Designing a minibinder against a C_GCAxxG_C_C family protein

The target is a C_GCAxxG_C_C family protein from Eubacteriales, possibly a single domain of it, and the binder is a helical miniprotein of 81 residues.

Target sequence: MTKEEILDLVGSTAREAQIRDDVCSRSLLIGLNEYFGFIPDEMIRASFSLCGGAGASSGSCGCYTCGLLAIGLRYNAPLEDELDDPDLQSIGQQKFMEYRDRFIKEMGSTLCPELQKQVFGRSYIFTDPEDAAVYFTIKDHNVKCAQIVEKAARLTAEMLLEDEE

Starting binder: MRASDLSAEERSRYLAAIAKILDAAIEFARENDRGPRHQSFKLAIARYNLDRYGGDDPSAREIRRRMDDFLDDDDAYRRRR

The predicted pose of the binder on its target:
Amino acid sequence: MTKEEILDLVGSTAREAQIRDDVCSRSLLIGLNEYFGFIPDEMIRASFSLCGGAGASSGSCGCYTCGLLAIGLRYNAPLEDELDDPDLQSIGQQKFMEYRDRFIKEMGSTLCPELQKQVFGRSYIFTDPEDAAVYFTIKDHNVKCAQIVEKAARLTAEMLLEDEE
Amino acid sequence: MRASDLSAEERSRYLAAIAKILDAAIEFARENDRGPRHQSFKLAIARYNLDRYGGDDPSAREIRRRMDDFLDDDDAYRRRR
């Protein structure tokens, strides 16, 4: 597959999962795993808790946090090795700061409310039942949030592919 | 308890909001021929707030009944698939 075909596959798979489930964090990992396959099932299961801006707190974007998990699985050394070699810790830290900077450049923010403003024209606070109801009753909110999920999956896959070649 | 902290008007507004979230979950499932499990985020927020704010309010009891009926349909849906 070409690089662009891989980005399209990963991006469309993540977008479709978001439209189906409305769980952005898990949807990102599902999309990445369609091509890369290294993300363990238990991490996909656990990523459910990162939706809604981390546990429905309207905090960090679930795609950002789960993108960091995928980047960490690829680039972070096993704990035993890291404890014996500070250079390995530094490499992992460089990778997550690089991912952060790419995410901010492409998306504009790592924060769920800020990304919502870009797509919906306002933010939504999920700890407020009335605000949550406004969000969930937007007819195509899944489709609109899926734009974010697709872009995040493509940018994450782009970084992951740079070291496969 | 959060239910004891709300005025009657606040509880009514929150229960209306919870009912709207449940309505959205049911409508999505119907429109897309999908079971309740695909609405897990909506259902999680609706159930948590229902338990927290609903108490013994008749509207809260009706929302609980509707949510339970929706979840029971998931078992029937999976068996037919």

The site combines a largely nonpolar surface, including the target's F48, C51, G52, F126, P129 and F136, with its charged R20, D21, D22 and E130. The binder approaches with its first two helices. All structures and binding outcomes here are computational estimates, and none has been measured. Each variant is compared with the parent sequence, the best design up to that point.

1. The first variant makes the edits K20A and K42P. The binder's K20 only grazes the target's A133 and T137, while K42 forms a salt bridge with D22, hydrogen-bonds to H141 and rests on F136. Predicted binding is essentially unchanged, and the parent sequence stays. Proline keeps only the F136 contact, so the lysine's polar bonds may be dispensable, or offset by new contacts with the target's F126, T127 and T137.

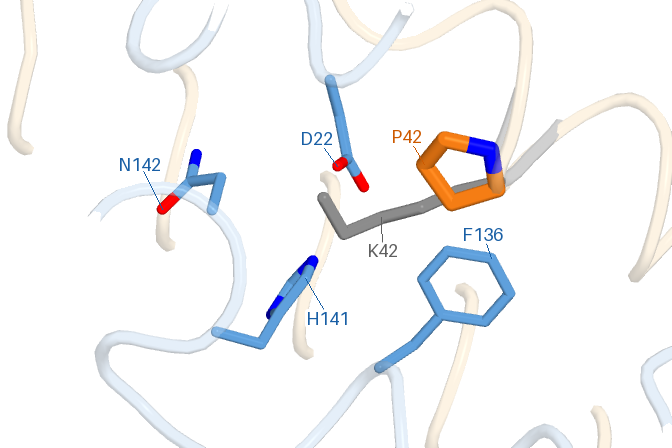
K42P beside the target's D22, F136, H141 and N142, with the old side chain gray, the new one orange and target residues blue. The close-ups each come from a single predicted structure, whose polar contacts are dashed; a bond that most other predictions lack is treated as absent in the text.

2. Next come A17I, A24W, F41K and K42L. In the first helix, A17 lies against the target's P129 and E130, and A24 brushes F136 and T137. In the second, F41, next to K42, touches the target's C51, G52, A56, F126 and F136. The edits are expected to hurt greatly and are discarded. The binder adopts a different pose, with K41 bonding to the target's D22. A charged side chain probably suits the phenylalanine's nonpolar pocket poorly, though the added bulk at 17 and 24 may contribute.

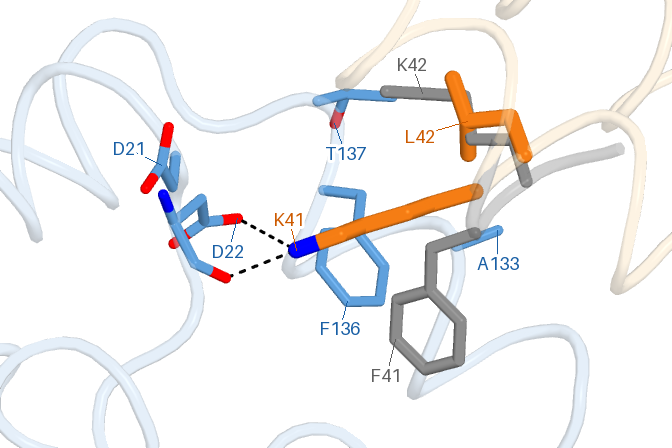
F41K and K42L near the target's D21, D22, A133, F136 and T137, with the old binder laid onto the new pose.

3. S4A, in the binder's opening loop, and R11Q, in its first helix, replace residues that make no lasting contact with the target. The pair is predicted to improve binding, and both edits enter the parent sequence. Neither new residue engages the target, so the contacts do not explain the gain.

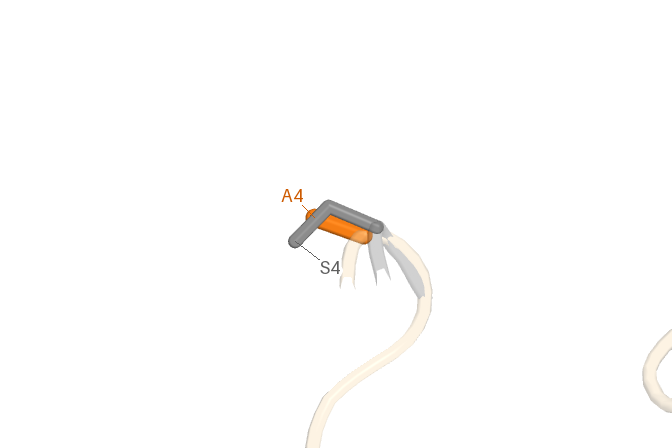
S4A, with no target residue near enough to draw.

4. This variant combines A17G, I21M, R34L and I45S. Besides the A17 contact, these involve binder I21 against the target's A132, A133 and F136, the loop residue R34 against its R20, and I45 against F136. Binding is predicted to diminish sharply, and the edits are dropped. G17 leaves the target's P129 and E130, M21 loses A132, and both L34 and the unedited H38 part from R20. Glycine and serine plausibly thin the nonpolar packing and weaken their helices.

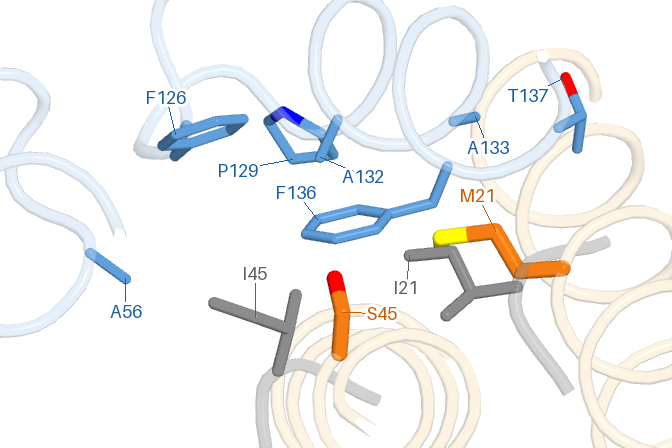
I21M and I45S among the target's A56, F126, P129, A132, A133, F136 and T137.

5. H38N and Y53K both fall in the second helix, where H38 leans on the target's R20 and hydrogen-bonds to D21, and Y53 covers P129. They are predicted to impair binding and are not kept. N38 still touches R20 and bonds to its backbone, but no longer to D21, while K53 scarcely reaches P129. Either loss could matter, since a flexible lysine is a poor substitute for an aromatic ring against proline.

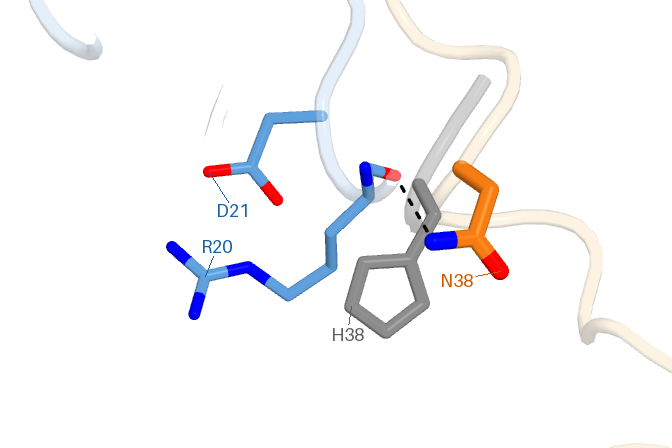
H38N beside the target's R20 and D21.

6. A17L, R34Y, F41L and I45S alter the residues facing the target's P129 and E130, its R20, the pocket around C51, and F136, respectively. A large loss of binding is predicted, leaving the parent sequence in place. The pose shifts, L17 moves to the target's A133 and V134, and L41 touches only D22 and F136. Leucine may be too large for position 17 yet unable to fill the pocket from 41.

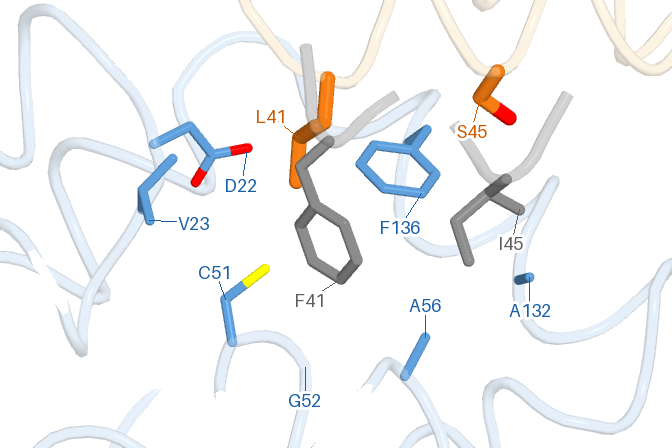
F41L and I45S near the target's D22, V23, C51, G52, A56, A132 and F136.

7. A3L and P58E, which lie away from the interface, accompany H38G and K42P, at residues that bond to the target's D21 and D22. This set is expected to hurt badly and is set aside. G38 hardly meets the target's R20, P42 retains only F136, and binder F41 loses the target's F126. Because K42P was tolerated in variant 1, suspicion falls on the missing histidine, or on placing glycine and proline in the same helix.

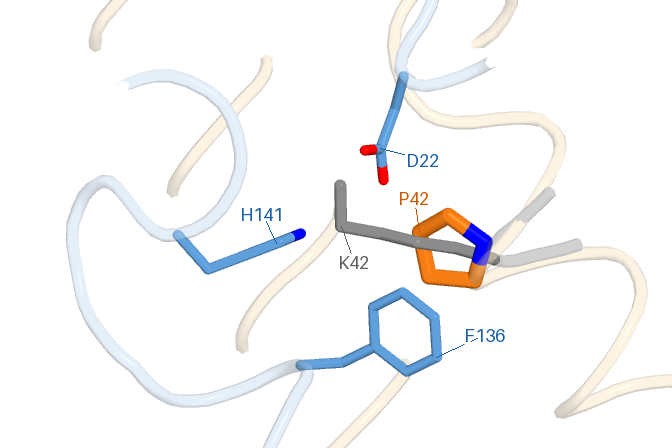
K42P with the target's D22, F136 and H141.

8. The edits here are A17G, F28Y, R34K and F41H. Binder F28, in the first helix, lightly touches the target's I19 and N142; the others meet P129 and E130, R20, and the pocket. The combination is predicted to impair binding severely and is not adopted. Y28 and K34 make no lasting contact, G17 only skims the target's A133, and H41 touches just D22. A smaller, more polar ring probably anchors the binder less well in the pocket.

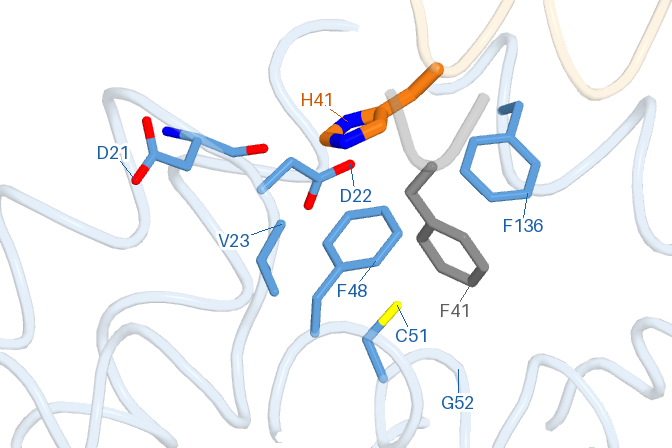
F41H near the target's D21, D22, V23, F48, C51, G52 and F136.

9. Y14V, A24V, H38K and I45K span both helices. Binder Y14 lies over the target's P129 and E130, A24 sits near F136 and T137, H38 engages R20 and D21, and I45 meets F136. Together the edits are predicted to diminish binding greatly, and none is retained. No reliable pose emerges, so new contacts cannot be assigned. Lysines facing the target's arginine and phenylalanine may be unfavorable.

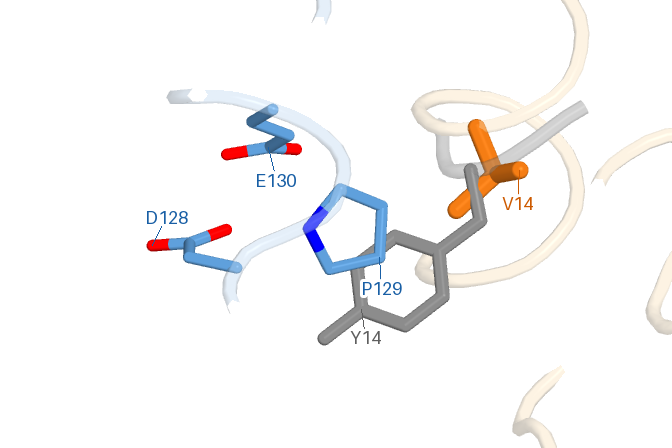
Y14V with the target's D128, P129 and E130.

10. This variant carries R13Y, A17Y, K20R and F41L. Binder R13 forms a salt bridge with the target's E130, A17 lies against P129 and E130, K20 skirts A133 and T137, and F41 occupies the pocket. The changes are expected to hurt substantially, so the parent sequence stands. The binder's placement is too uncertain to interpret, although losing the charge pair, crowding position 17 and removing the pocket's ring are all plausible causes.

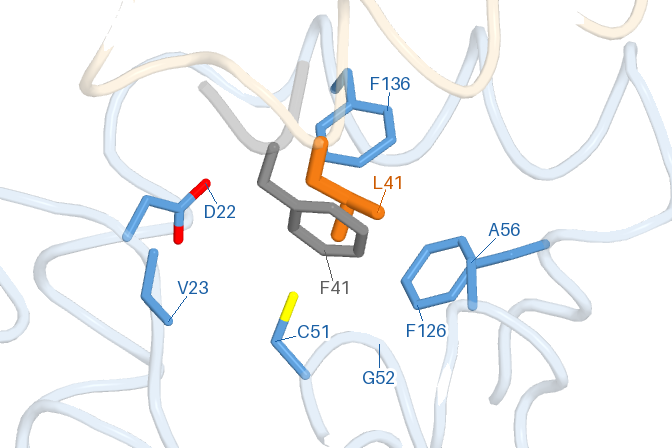
F41L near the target's D22, V23, C51, G52, A56, F126 and F136.

11. I21F and F41W enlarge the binder residues that share the target's F136. The pair is predicted to impair binding markedly and is discarded. F21 keeps the isoleucine's partners, and W41 stays in the pocket, adding the target's F48 and a hydrogen bond to the D22 backbone. However, binder H38 loses its bond to the target's D21, and I45 moves from F136 to F126. The larger rings may push their neighbors out of place.

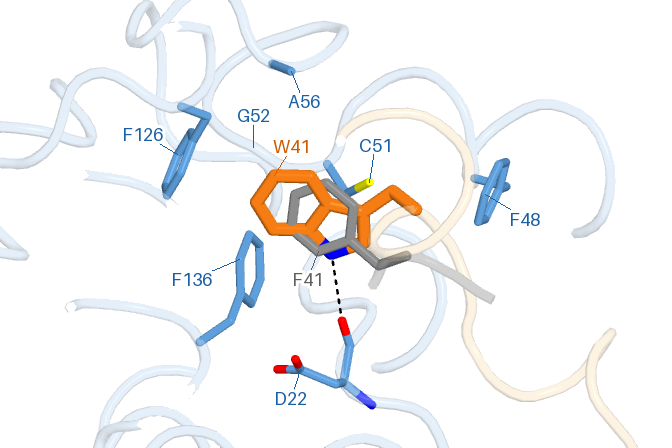
F41W among the target's D22, F48, C51, G52, A56, F126 and F136.

12. Y14M and H38W replace the tyrosine over the target's P129 and E130 and the histidine at its R20 and D21. Predicted binding diminishes steeply, and neither edit is carried forward. M14 touches only P129. Like asparagine earlier, W38 bonds to the R20 backbone instead of D21, suggesting that this bond cannot replace the original, though the loss of tyrosine may also count.

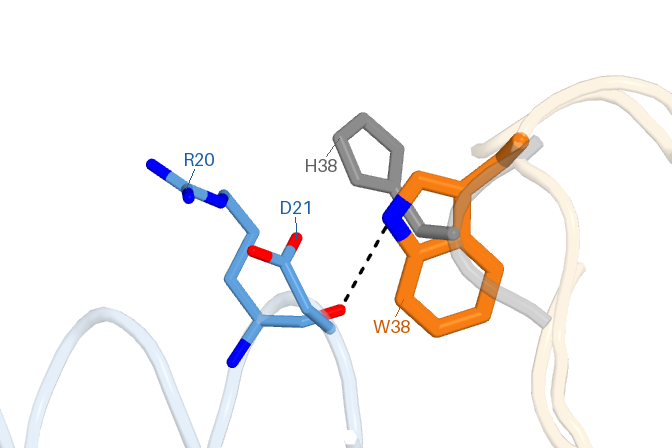
H38W beside the target's R20 and D21.

13. R13A and H38I put nonpolar residues where the binder bonds to the target's E130 and D21. They are expected to hurt considerably and are not kept. A13 and I38 make only glancing contact with the target's E130 and R20, and packing against its P129, A132 and F126 also thins. The polar bonds may help hold both helices in position.

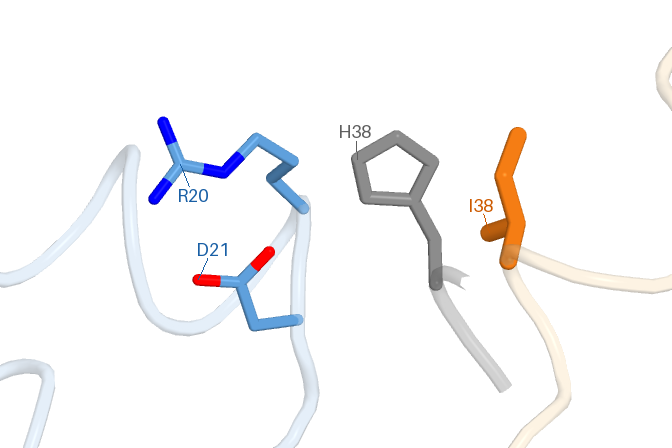
H38I beside the target's R20 and D21.

14. A17Q lengthens the residue against the target's P129 and E130, while I45V shortens one against F136. The variant is predicted to impair binding strongly, and the parent sequence remains. Q17 adds the target's A133 and V45 adds F126, but binder R13 stops packing against E130 and F41 loses A56. The contacts explain so large a drop only weakly; glutamine may crowd a gap suited to alanine.

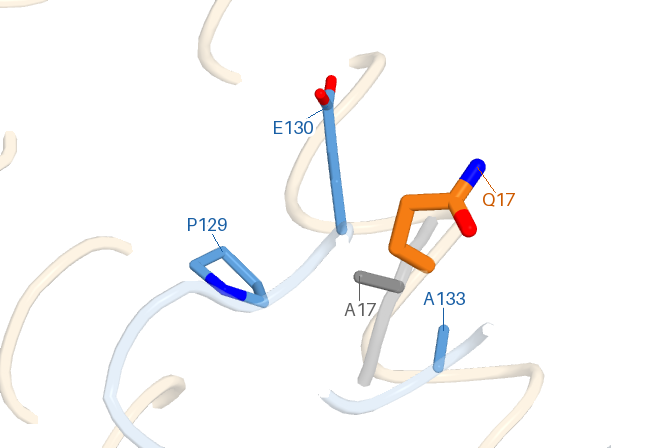
A17Q with the target's P129, E130 and A133.

15. R2T, E27D, F28Y and R34L are made together. Binder R2 and E27 have no lasting target partners, F28 brushes the target's I19 and N142, and R34 rests on its R20. These edits are predicted to boost binding, and all join the parent sequence. Y28 now hydrogen-bonds to the target's I19 backbone and to N142, while L34 keeps the R20 contact without pairing like charges. Both may help, but neither is tested alone. Each appeared in an unfavorable variant (8 and 4, respectively), so any benefit probably needs the rest of the interface intact.

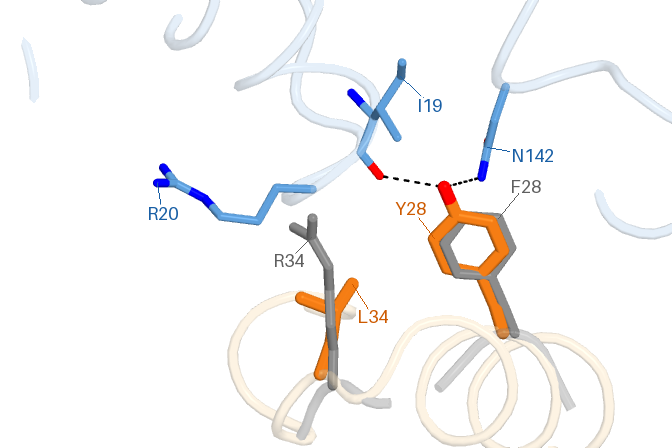
F28Y and R34L with the target's I19, R20 and N142.

Variant 15 is the best design overall, carrying R2T, S4A, R11Q, E27D, F28Y and R34L. It is predicted to bind far better than the starting design, with a confidently modelled interface.

Final binder: MTAADLSAEEQSRYLAAIAKILDAAIDYARENDLGPRHQSFKLAIARYNLDRYGGDDPSAREIRRRMDDFLDDDDAYRRRR

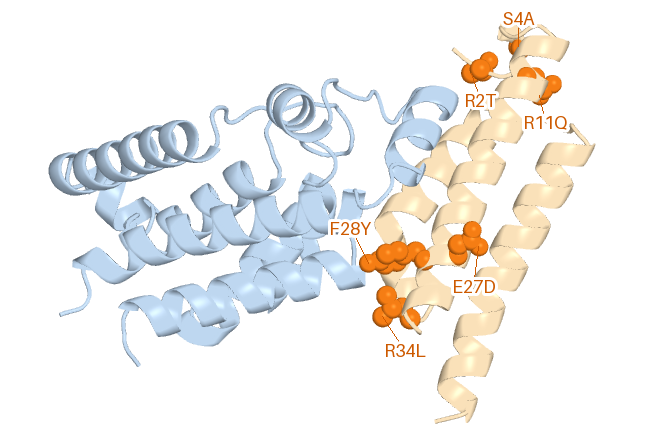
The final complex, with the target pale blue, the binder pale orange and side chains that differ from the start as orange spheres.

The predictions favor a closely fitted nonpolar core: binder F41 against the target's C51, G52, F126 and F136, flanked by isoleucines at 21 and 45. Around the target's P129 and E130, they favor a small alanine at 17, tyrosines at 14 and 53, and arginine at 13 for the salt bridge. At the other edge, they favor histidine at 38 for the target's D21, a tyrosine hydroxyl at 28 for I19 and N142, and possibly leucine at 34 against R20. The binder's K42 appears less critical. Changes to avoid include polar, smaller or larger residues at 41, glycine or bulk at 17, shorter or charged residues at 45, and replacing H38. Because every variant combines edits, these preferences remain inferences about individual positions.